The target is a PqqD family protein from Candidatus Thiomargarita nelsonii.

Target sequence: MKTNKPSRKSDILLQEIGNEVFLYDPSKGNLHVLNPTAILVWNQCDGEHTLTEIEENLRENFQVADEIELHSDVIEIVQNFTELGVLSNNEVING

The binder was an antibody Fv, numbered here sequentially along each chain rather than by an antibody scheme.

Starting heavy and light chains: VH: EVQLVESGGGLVQPGGSLRLSCAASGFTFFVYAMSWVRQAPGKGLEWVSVIFVNGNTNYADSVKGRFTISRHNSKNTLYLQMNSLRAEDTAVYYCARGRRRNSVWGQGTTVTVSS VL: DIVMTQSPSFLSASVGDRVTITCRASQGNSKRFAWYQQKPGKAPKLLIYAADKLRSGVPSRFSGSGSGTEFTLTISSLQPEDFATYYCQQESSGSPVTFGQGTKLEIK

Structure prediction before any mutation:
């Protein structure tokens, strides 16, 4: 699966404007508001972390109990990034 | 550059108080848990306290009731208020990012509790 | 509290040796376990997280393993820059984060 270790496109910017944090896609001119959970997931989308590793990072920082399921939440966030076109699909091939 | 810089250490008498600060830069501070870890002279690392993104806190038993961790997210600053200080609190105090997996550490600030 | 006990407390070894440091937790099954390297006068540096995951930029001669109450850090071929004190760290659900007492590694 190409999305096992999601990776940000290099031209997508994370910008803080006032009290809010946005992804800016200069190719489309779009801004997308991120909540704190999505910001932490975005920071982990570097091509080096599996979805399971991203879940564990959320538990570490947000004090989420082990019995609370996060897998579907992380999948949904990463799928939203994919739908926005801000993740790379071809990073492995560009060697 | 991701960076943590502690300040506020010094010499204080037993029973006194001291407030440590940790300035964060180069990352989105408010989405990370933050910790204090201390190291007494010639001794190992001792976890002191954590503050989570949701504002919940936890403390080592040795400091519970005497120390208070807090943060000011818009200033990218972590704090440790230390009250009723004892000789055994003498240590280098490190600010560290995360509850565990402390991938970012400051260089530490020294607290000496002595008469 | 969970006591983390490292073995050995002190280790003298030669460049090129395979070095093994063990950490035992007094109770619990922690899935959240890390190893740190600390050189004199410096802050600790994270080497291994999640028991066996190597932090980016850490040399591949370092590896971690273990589960339950026993965890191991291995240096497959000791280098001169590896002289340091090594600490294990773990957190059990509902307990404070704890560090081992440290293992000082010196060159022979």

The site combined a hydrophobic patch around V21, P36, I39 and L40, bordered by E16 and N19, with a largely polar stretch from E53 to D66. Initially, heavy CDR-H1 lay on the patch, CDR-H2 met N61 to Q63, and CDR-H3 and the light chain faced acidic residues. Binder residues are labelled heavy or light throughout, and unlabelled residues are the target's.

All structures and outcomes here were computed, and none was measured experimentally. Each step mutated the best design so far, called the reference, and was compared with it.

## Step 1: heavy 28, 30 and 101

The heavy chain took T to I at position 28, F to R at position 30 and R to K at position 101. The design ranked higher and became the reference. Heavy F30 had rested on V21, P36 and I39, whereas the arginine formed a salt bridge with E16 and a hydrogen bond to the N19 backbone. Heavy I28 kept I39 and added E16, while heavy K101 only grazed E60. Pairing a charge at the edge of the patch plausibly helped, although the mutations were not separated.

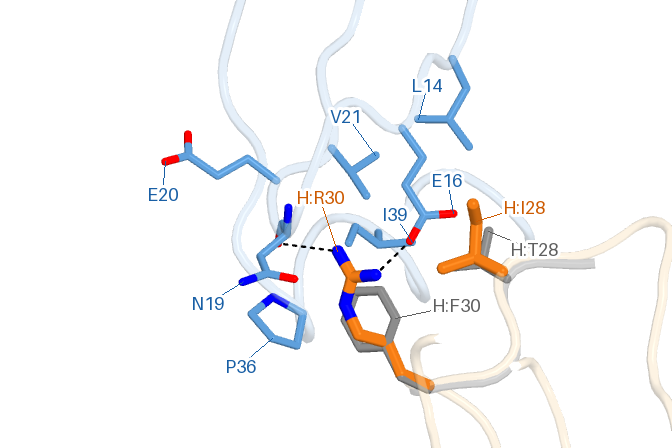
Heavy F30R and T28I near E16, N19 and I39, with old side chains gray, new ones orange and target residues blue. These views use one predicted model apiece and draw its polar contacts as dashes; the description keeps to bonds found in a majority of the models.

## Step 2: heavy 30 and 99

R to W at position 30 and R to K at position 99, both heavy, gave a predicted loss. The tryptophan hydrogen-bonded to E16 and covered P36 and I39, but could not supply the salt bridge. In CDR-H3, heavy K99 lost the arginine's backbone hydrogen bond to E60. Either change could have been responsible.

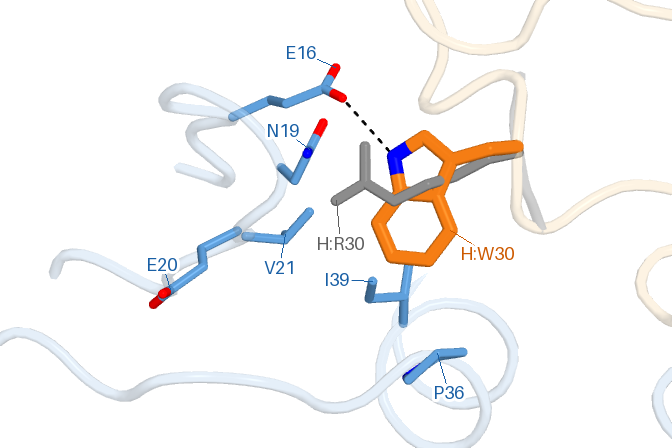
Heavy R30W beside E16, N19, P36 and I39.

## Step 3: heavy 30 and 33

With heavy R to Q at position 30 and A to T at position 33, predicted affinity fell sharply. The complex could not be modelled reliably, so there were no new contacts to read. Glutamine removed the charge facing E16, and a branched threonine may have crowded N61, which heavy A33 had held through its backbone.

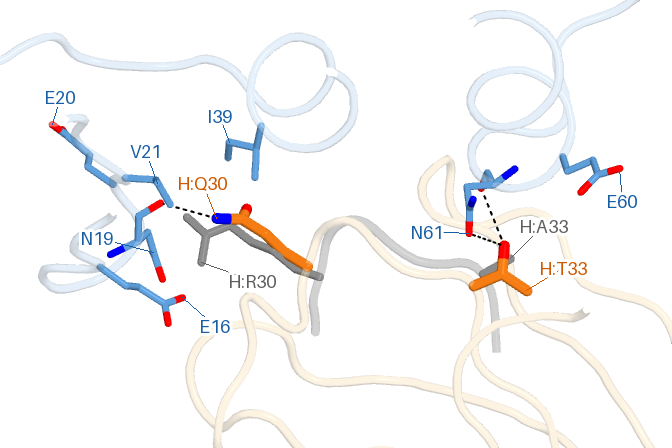
Heavy R30Q and A33T with E16, N19 and N61.

## Step 4: heavy 53 and 100

Heavy V to S at position 53, together with heavy R to K at position 100, ranked lower. The serine preserved the main-chain hydrogen bond with N61 and still touched F62, but no longer packed against N61. Heavy K100 lay against E60 without the arginine's salt bridges to E56 and E60, suggesting that charge alone did not replace the guanidinium group's reach.

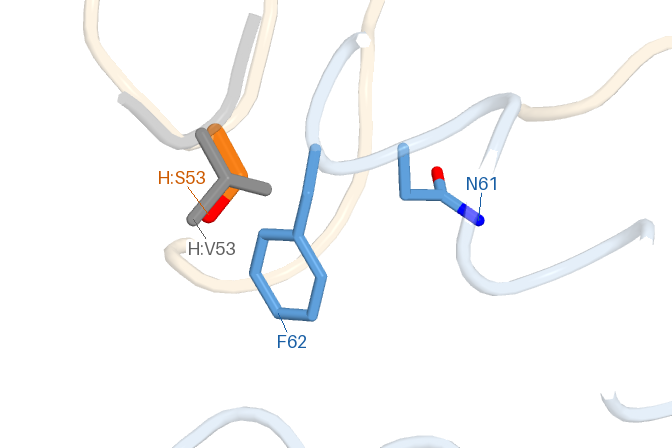
Heavy V53S next to N61 and F62.

## Step 5: heavy 52 and 101, light 32

This step combined heavy F to L at position 52, heavy K to Y at position 101 and light R to N at position 32, for a large predicted loss. Heavy L52 still met Q63, and heavy Y101 gained a backbone hydrogen bond to E60. However, light N32 gave up the salt bridges to E56 and D66, and heavy N54 lost its bond to the F62 backbone. Both the smaller CDR-H2 side chain and the missing charge were plausible causes.

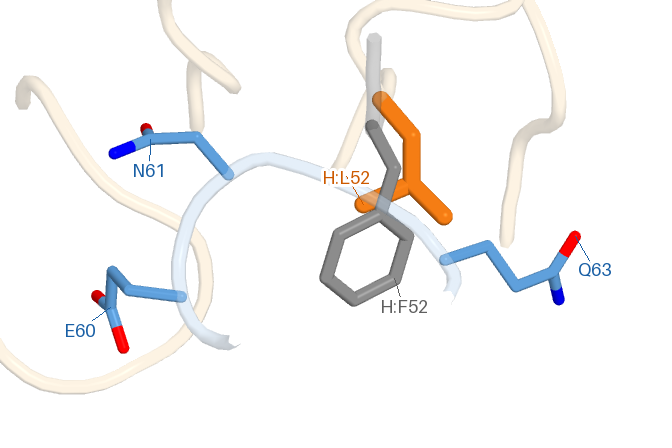
Heavy F52L with E60, N61 and Q63.

## Step 6: heavy 30 and 100

Predicted affinity fell with heavy R to L at position 30 and R to K at position 100. Leucine touched N19 and P36 but had no side-chain group to bond with E16 or N19. Heavy K100 again failed to reproduce the arginine's salt bridges, so ionic contacts disappeared from both loops.

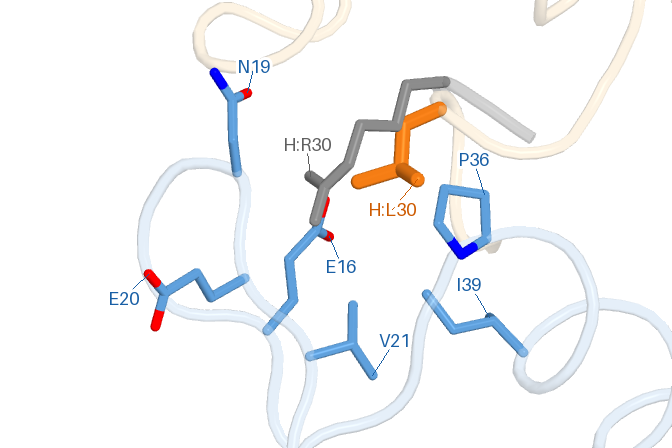
Heavy R30L near E16, N19 and P36.

## Step 7: heavy 30 and 31

Heavy R to P at position 30 and V to M at position 31 ranked far lower. No trustworthy binding arrangement emerged. Proline removed the partner for E16 and may have distorted CDR-H1, while the longer methionine may have fitted poorly where valine had met P36 and I39.

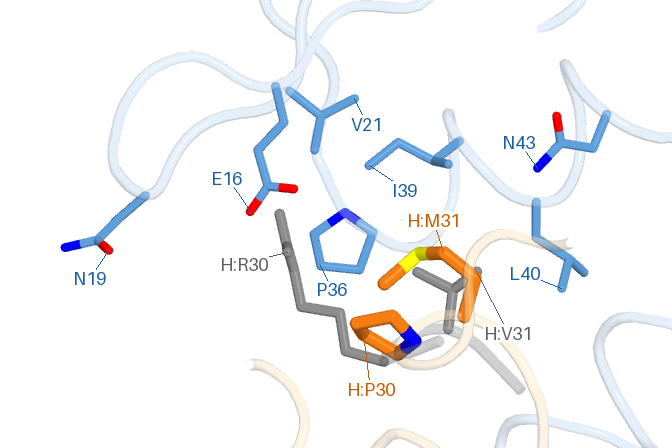
Heavy V31M and R30P with E16, P36 and I39.

## Step 8: heavy 52 and 54

In CDR-H2, heavy F to T at position 52 and N to I at position 54 produced a large predicted loss. The placement of the antibody became uncertain, leaving only inference. Threonine offered Q63 much less surface than phenylalanine had, and isoleucine lacked the amide suited to heavy N54's hydrogen bonds with Q63 and the F62 backbone.

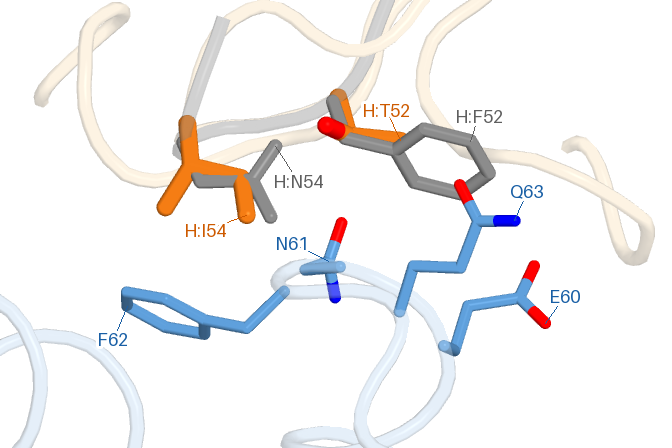
Heavy F52T and N54I beside F62 and Q63.

## Step 9: heavy 32 and light 93

The design with heavy Y to F at position 32 and light S to K at position 93 ranked lower. Phenylalanine stayed on L40 but, without the hydroxyl, lost the hydrogen bond to N43. Heavy R99 also released E60. Light K93, in CDR-L3, gained a salt bridge with D66, which apparently did not compensate.

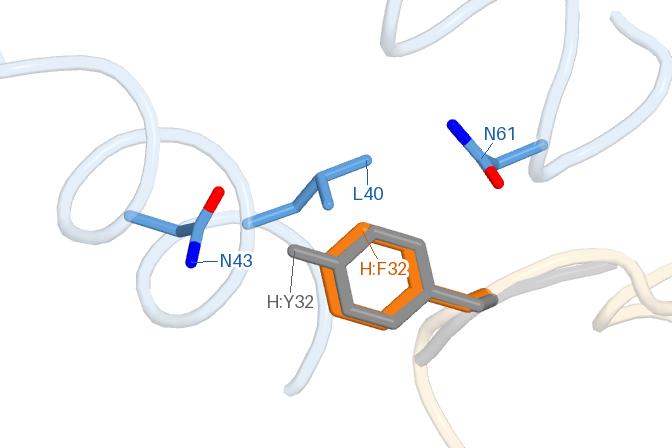
Heavy Y32F with L40, N43 and N61.

## Step 10: heavy 52 and 54

Heavy F to W at position 52 and N to Q at position 54 brought a predicted gain, and both were carried into the new reference. Phenylalanine had touched only Q63, but the broader indole spanned N61, F62 and Q63. Heavy Q54 packed against F62 and Q63, and its backbone partner was now Q63 rather than F62. Fuller coverage of this segment probably mattered, though CDR-H1 also rearranged, with heavy I28 moving onto L14.

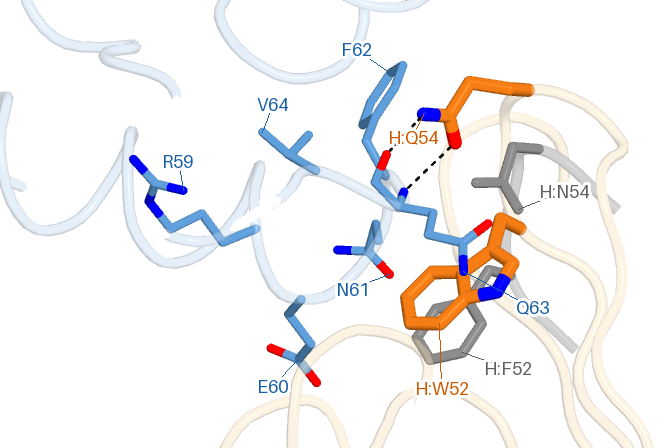
Heavy F52W and N54Q along N61, F62 and Q63.

## Step 11: heavy 52, 101 and 102

The heavy chain received W to L at position 52, K to L at position 101 and N to H at position 102, and predicted affinity fell steeply. Heavy L52 retained only Q63. Heavy L101 made a backbone hydrogen bond to E60, but heavy H102 lost the asparagine's hold on that glutamate. The design thus had less contact with both the F62 segment and the CDR-H3 side of the site.

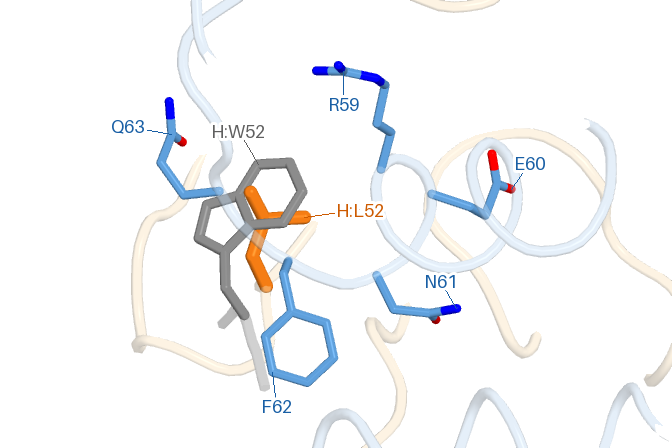
Heavy W52L against N61, F62 and Q63.

## Step 12: heavy 58, 99 and 102

Heavy N to E at position 58, R to Y at position 99 and N to S at position 102 left the ranking essentially unchanged, and the reference stayed. Heavy E58 still hydrogen-bonded to Q63, and heavy Y99 kept its own backbone bonded to E60, which needs no charged side chain. Heavy S102 scarcely reached E60, so the asparagine's bond appeared dispensable in this combination.

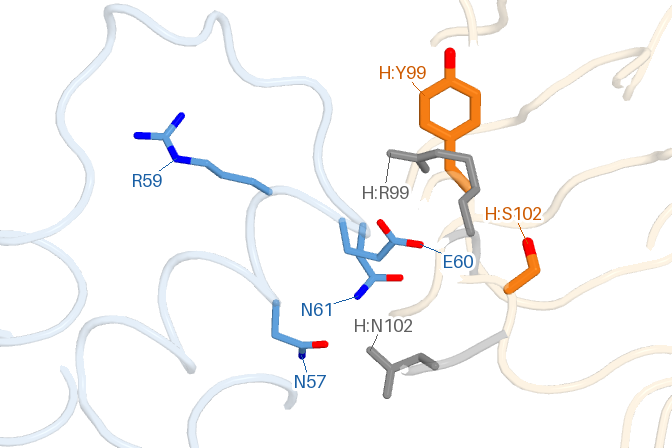
Heavy R99Y and N102S around E60 and N61.

## Step 13: heavy 30 and 53

A large predicted loss followed heavy R to V at position 30 and V to L at position 53. Heavy V30 made no lasting contact, abandoning E16, V21 and the backbone of G18 and N19. Heavy L53 kept the main-chain bond with N61 and reached P36. Losing the arginine looked the likelier cause, though the leucine may have contributed.

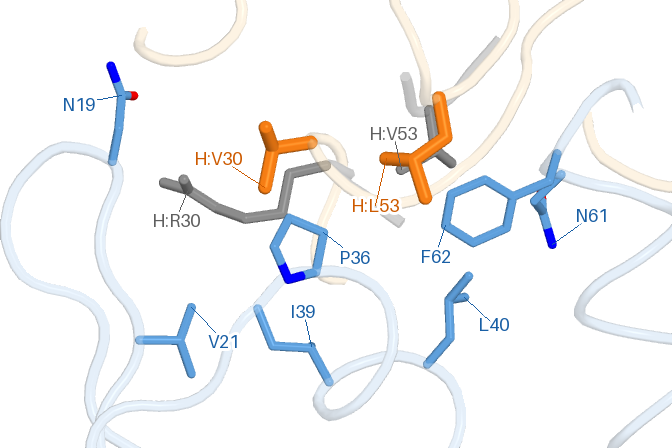
Heavy V53L and R30V with N19, V21, P36 and N61.

## Step 14: heavy 99 and light 93

Heavy R to K at position 99 with light S to I at position 93 ranked lower. As in step 2, the lysine hardly engaged E60, and here heavy N102 lost its bond to it as well. Light I93 replaced the serine's hydrogen bond to D66 with simple packing, probably a poor exchange beside a carboxylate.

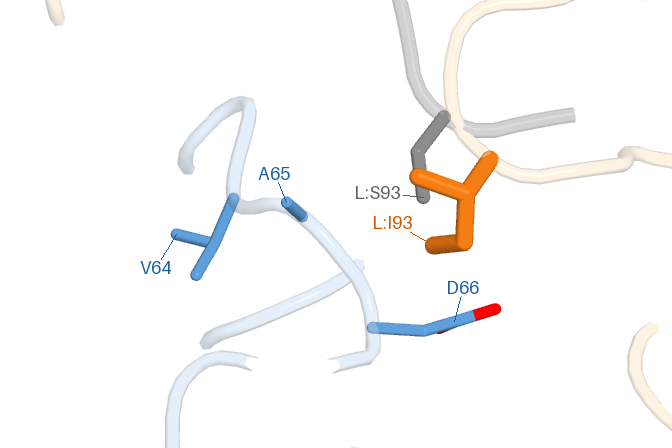
Light S93I near V64, A65 and D66.

## Step 15: heavy 52 and 102

After heavy W to S at position 52 and N to Y at position 102, the design ranked much lower. The small serine only brushed N61 and Q63, and nearby heavy Q54 lost its bond to the Q63 backbone. Heavy Y102 made no stable contact. Since step 12 had tolerated losing heavy N102, the missing indole was the stronger suspect, although tyrosine's bulk could also have hurt.

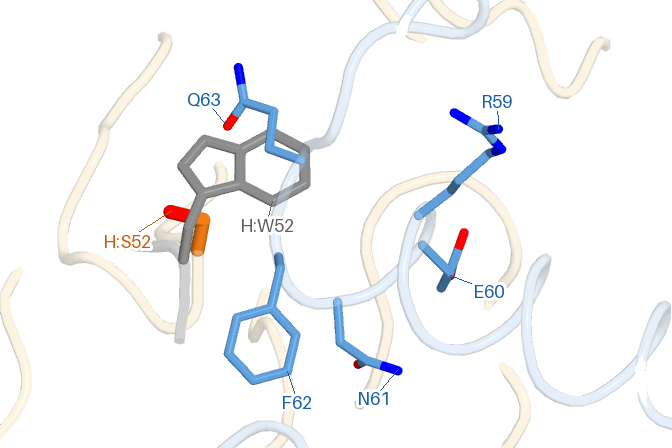
Heavy W52S facing N61, F62 and Q63.

## Step 16: heavy 30 and 52

Heavy R to F at position 30 and W to F at position 52 restored the starting residues, at a predicted loss. Heavy F30 packed on V21 and I39 without the polar bonds to E16, G18 and N19. Heavy F52 covered F62 and Q63 but missed N61. The result supported the arginine and tryptophan as a pair, without dividing the credit.

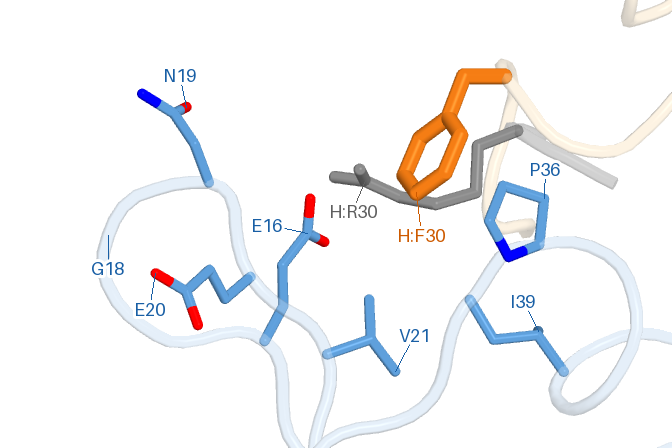
Heavy R30F with E16, G18, N19, V21 and I39.

## Step 17: heavy 31 and light 32

Predicted affinity rose with heavy V to I at position 31 and light R to H at position 32, and this became the reference. The isoleucine kept I39 and L40 and extended to N43, perhaps fitting the helix more fully, although heavy Y32 lost its bond to N43. Light H32 made no persistent contact, but neighbouring light K31 took over the salt bridge with D66, which may explain why the arginine could be spared.

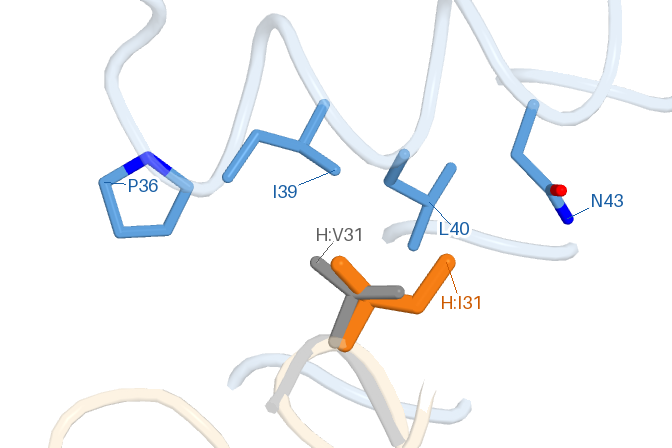
Heavy V31I against I39, L40 and N43.

## Step 18: heavy 33 and 54

Heavy A to L at position 33 and Q to Y at position 54 ranked far lower. Heavy L33 kept its contacts with N61, while heavy Y54 left Q63 for P36 and T37. Meanwhile, the backbones of heavy R99, R100 and N102 all lost their hydrogen bonds to E60. The added bulk may have shifted the antibody enough to disengage CDR-H3 from that residue.

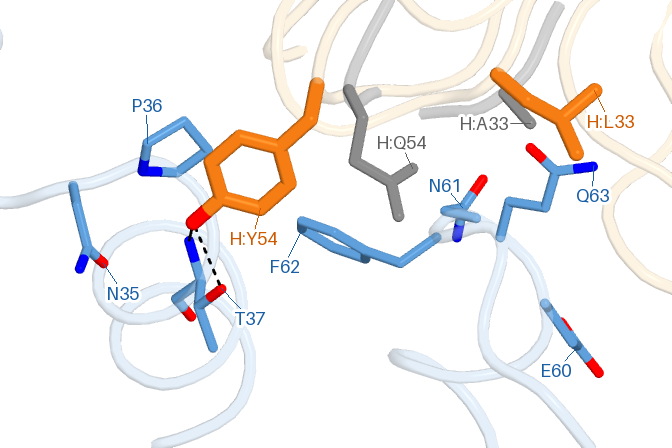
Heavy Q54Y and A33L with P36, T37, N61 and Q63.

## The resulting design

The best design came from step 17 and ranked far higher than the start, with a confidently predicted interface. It carried heavy I28, R30, I31, W52, Q54 and K101, and light H32.

Final heavy and light chains: VH: EVQLVESGGGLVQPGGSLRLSCAASGFIFRIYAMSWVRQAPGKGLEWVSVIWVQGNTNYADSVKGRFTISRHNSKNTLYLQMNSLRAEDTAVYYCARGRRKNSVWGQGTTVTVSS VL: DIVMTQSPSFLSASVGDRVTITCRASQGNSKHFAWYQQKPGKAPKLLIYAADKLRSGVPSRFSGSGSGTEFTLTISSLQPEDFATYYCQQESSGSPVTFGQGTKLEIK

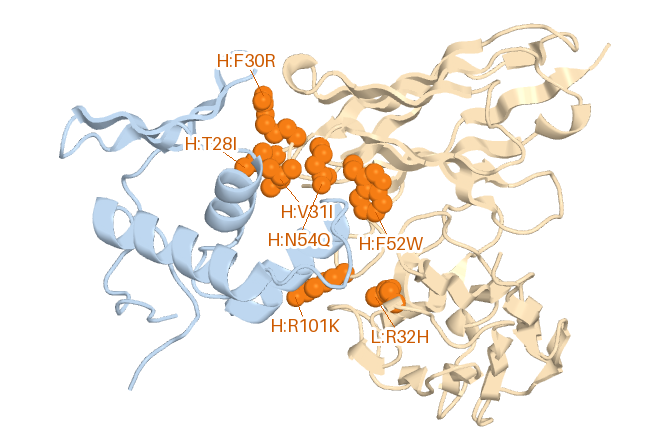
The whole final complex, with the target pale blue, the binder pale orange and side chains that differ from the start as orange spheres.

## What this target wants

Because mutations always came in groups, preferences at single positions remain inferences. In CDR-H1, the predictions favored arginine at heavy 30, long enough to pair with E16 and bond to the G18 and N19 backbone. Every design replacing it ranked lower. Isoleucines suited heavy 28 and 31, against L14 and the I39 to N43 helix face.

Along N61 to Q63, they favored a broad aromatic at heavy 52, preferably tryptophan, with valine at heavy 53 and glutamine at heavy 54. Small or aliphatic residues at heavy 52, residues larger than alanine at heavy 33, and isoleucine or tyrosine at heavy 54 appeared only in large predicted losses.

On the acidic side, the predictions favored keeping the CDR-H3 backbone bonded to E60 and giving D66 polar partners, here light K31 and S93. Positive charge alone did not seem sufficient: lysine at heavy 99 or 100 always accompanied a predicted loss, whereas tyrosine at heavy 99 was tolerated in a design that preserved its backbone bond to E60.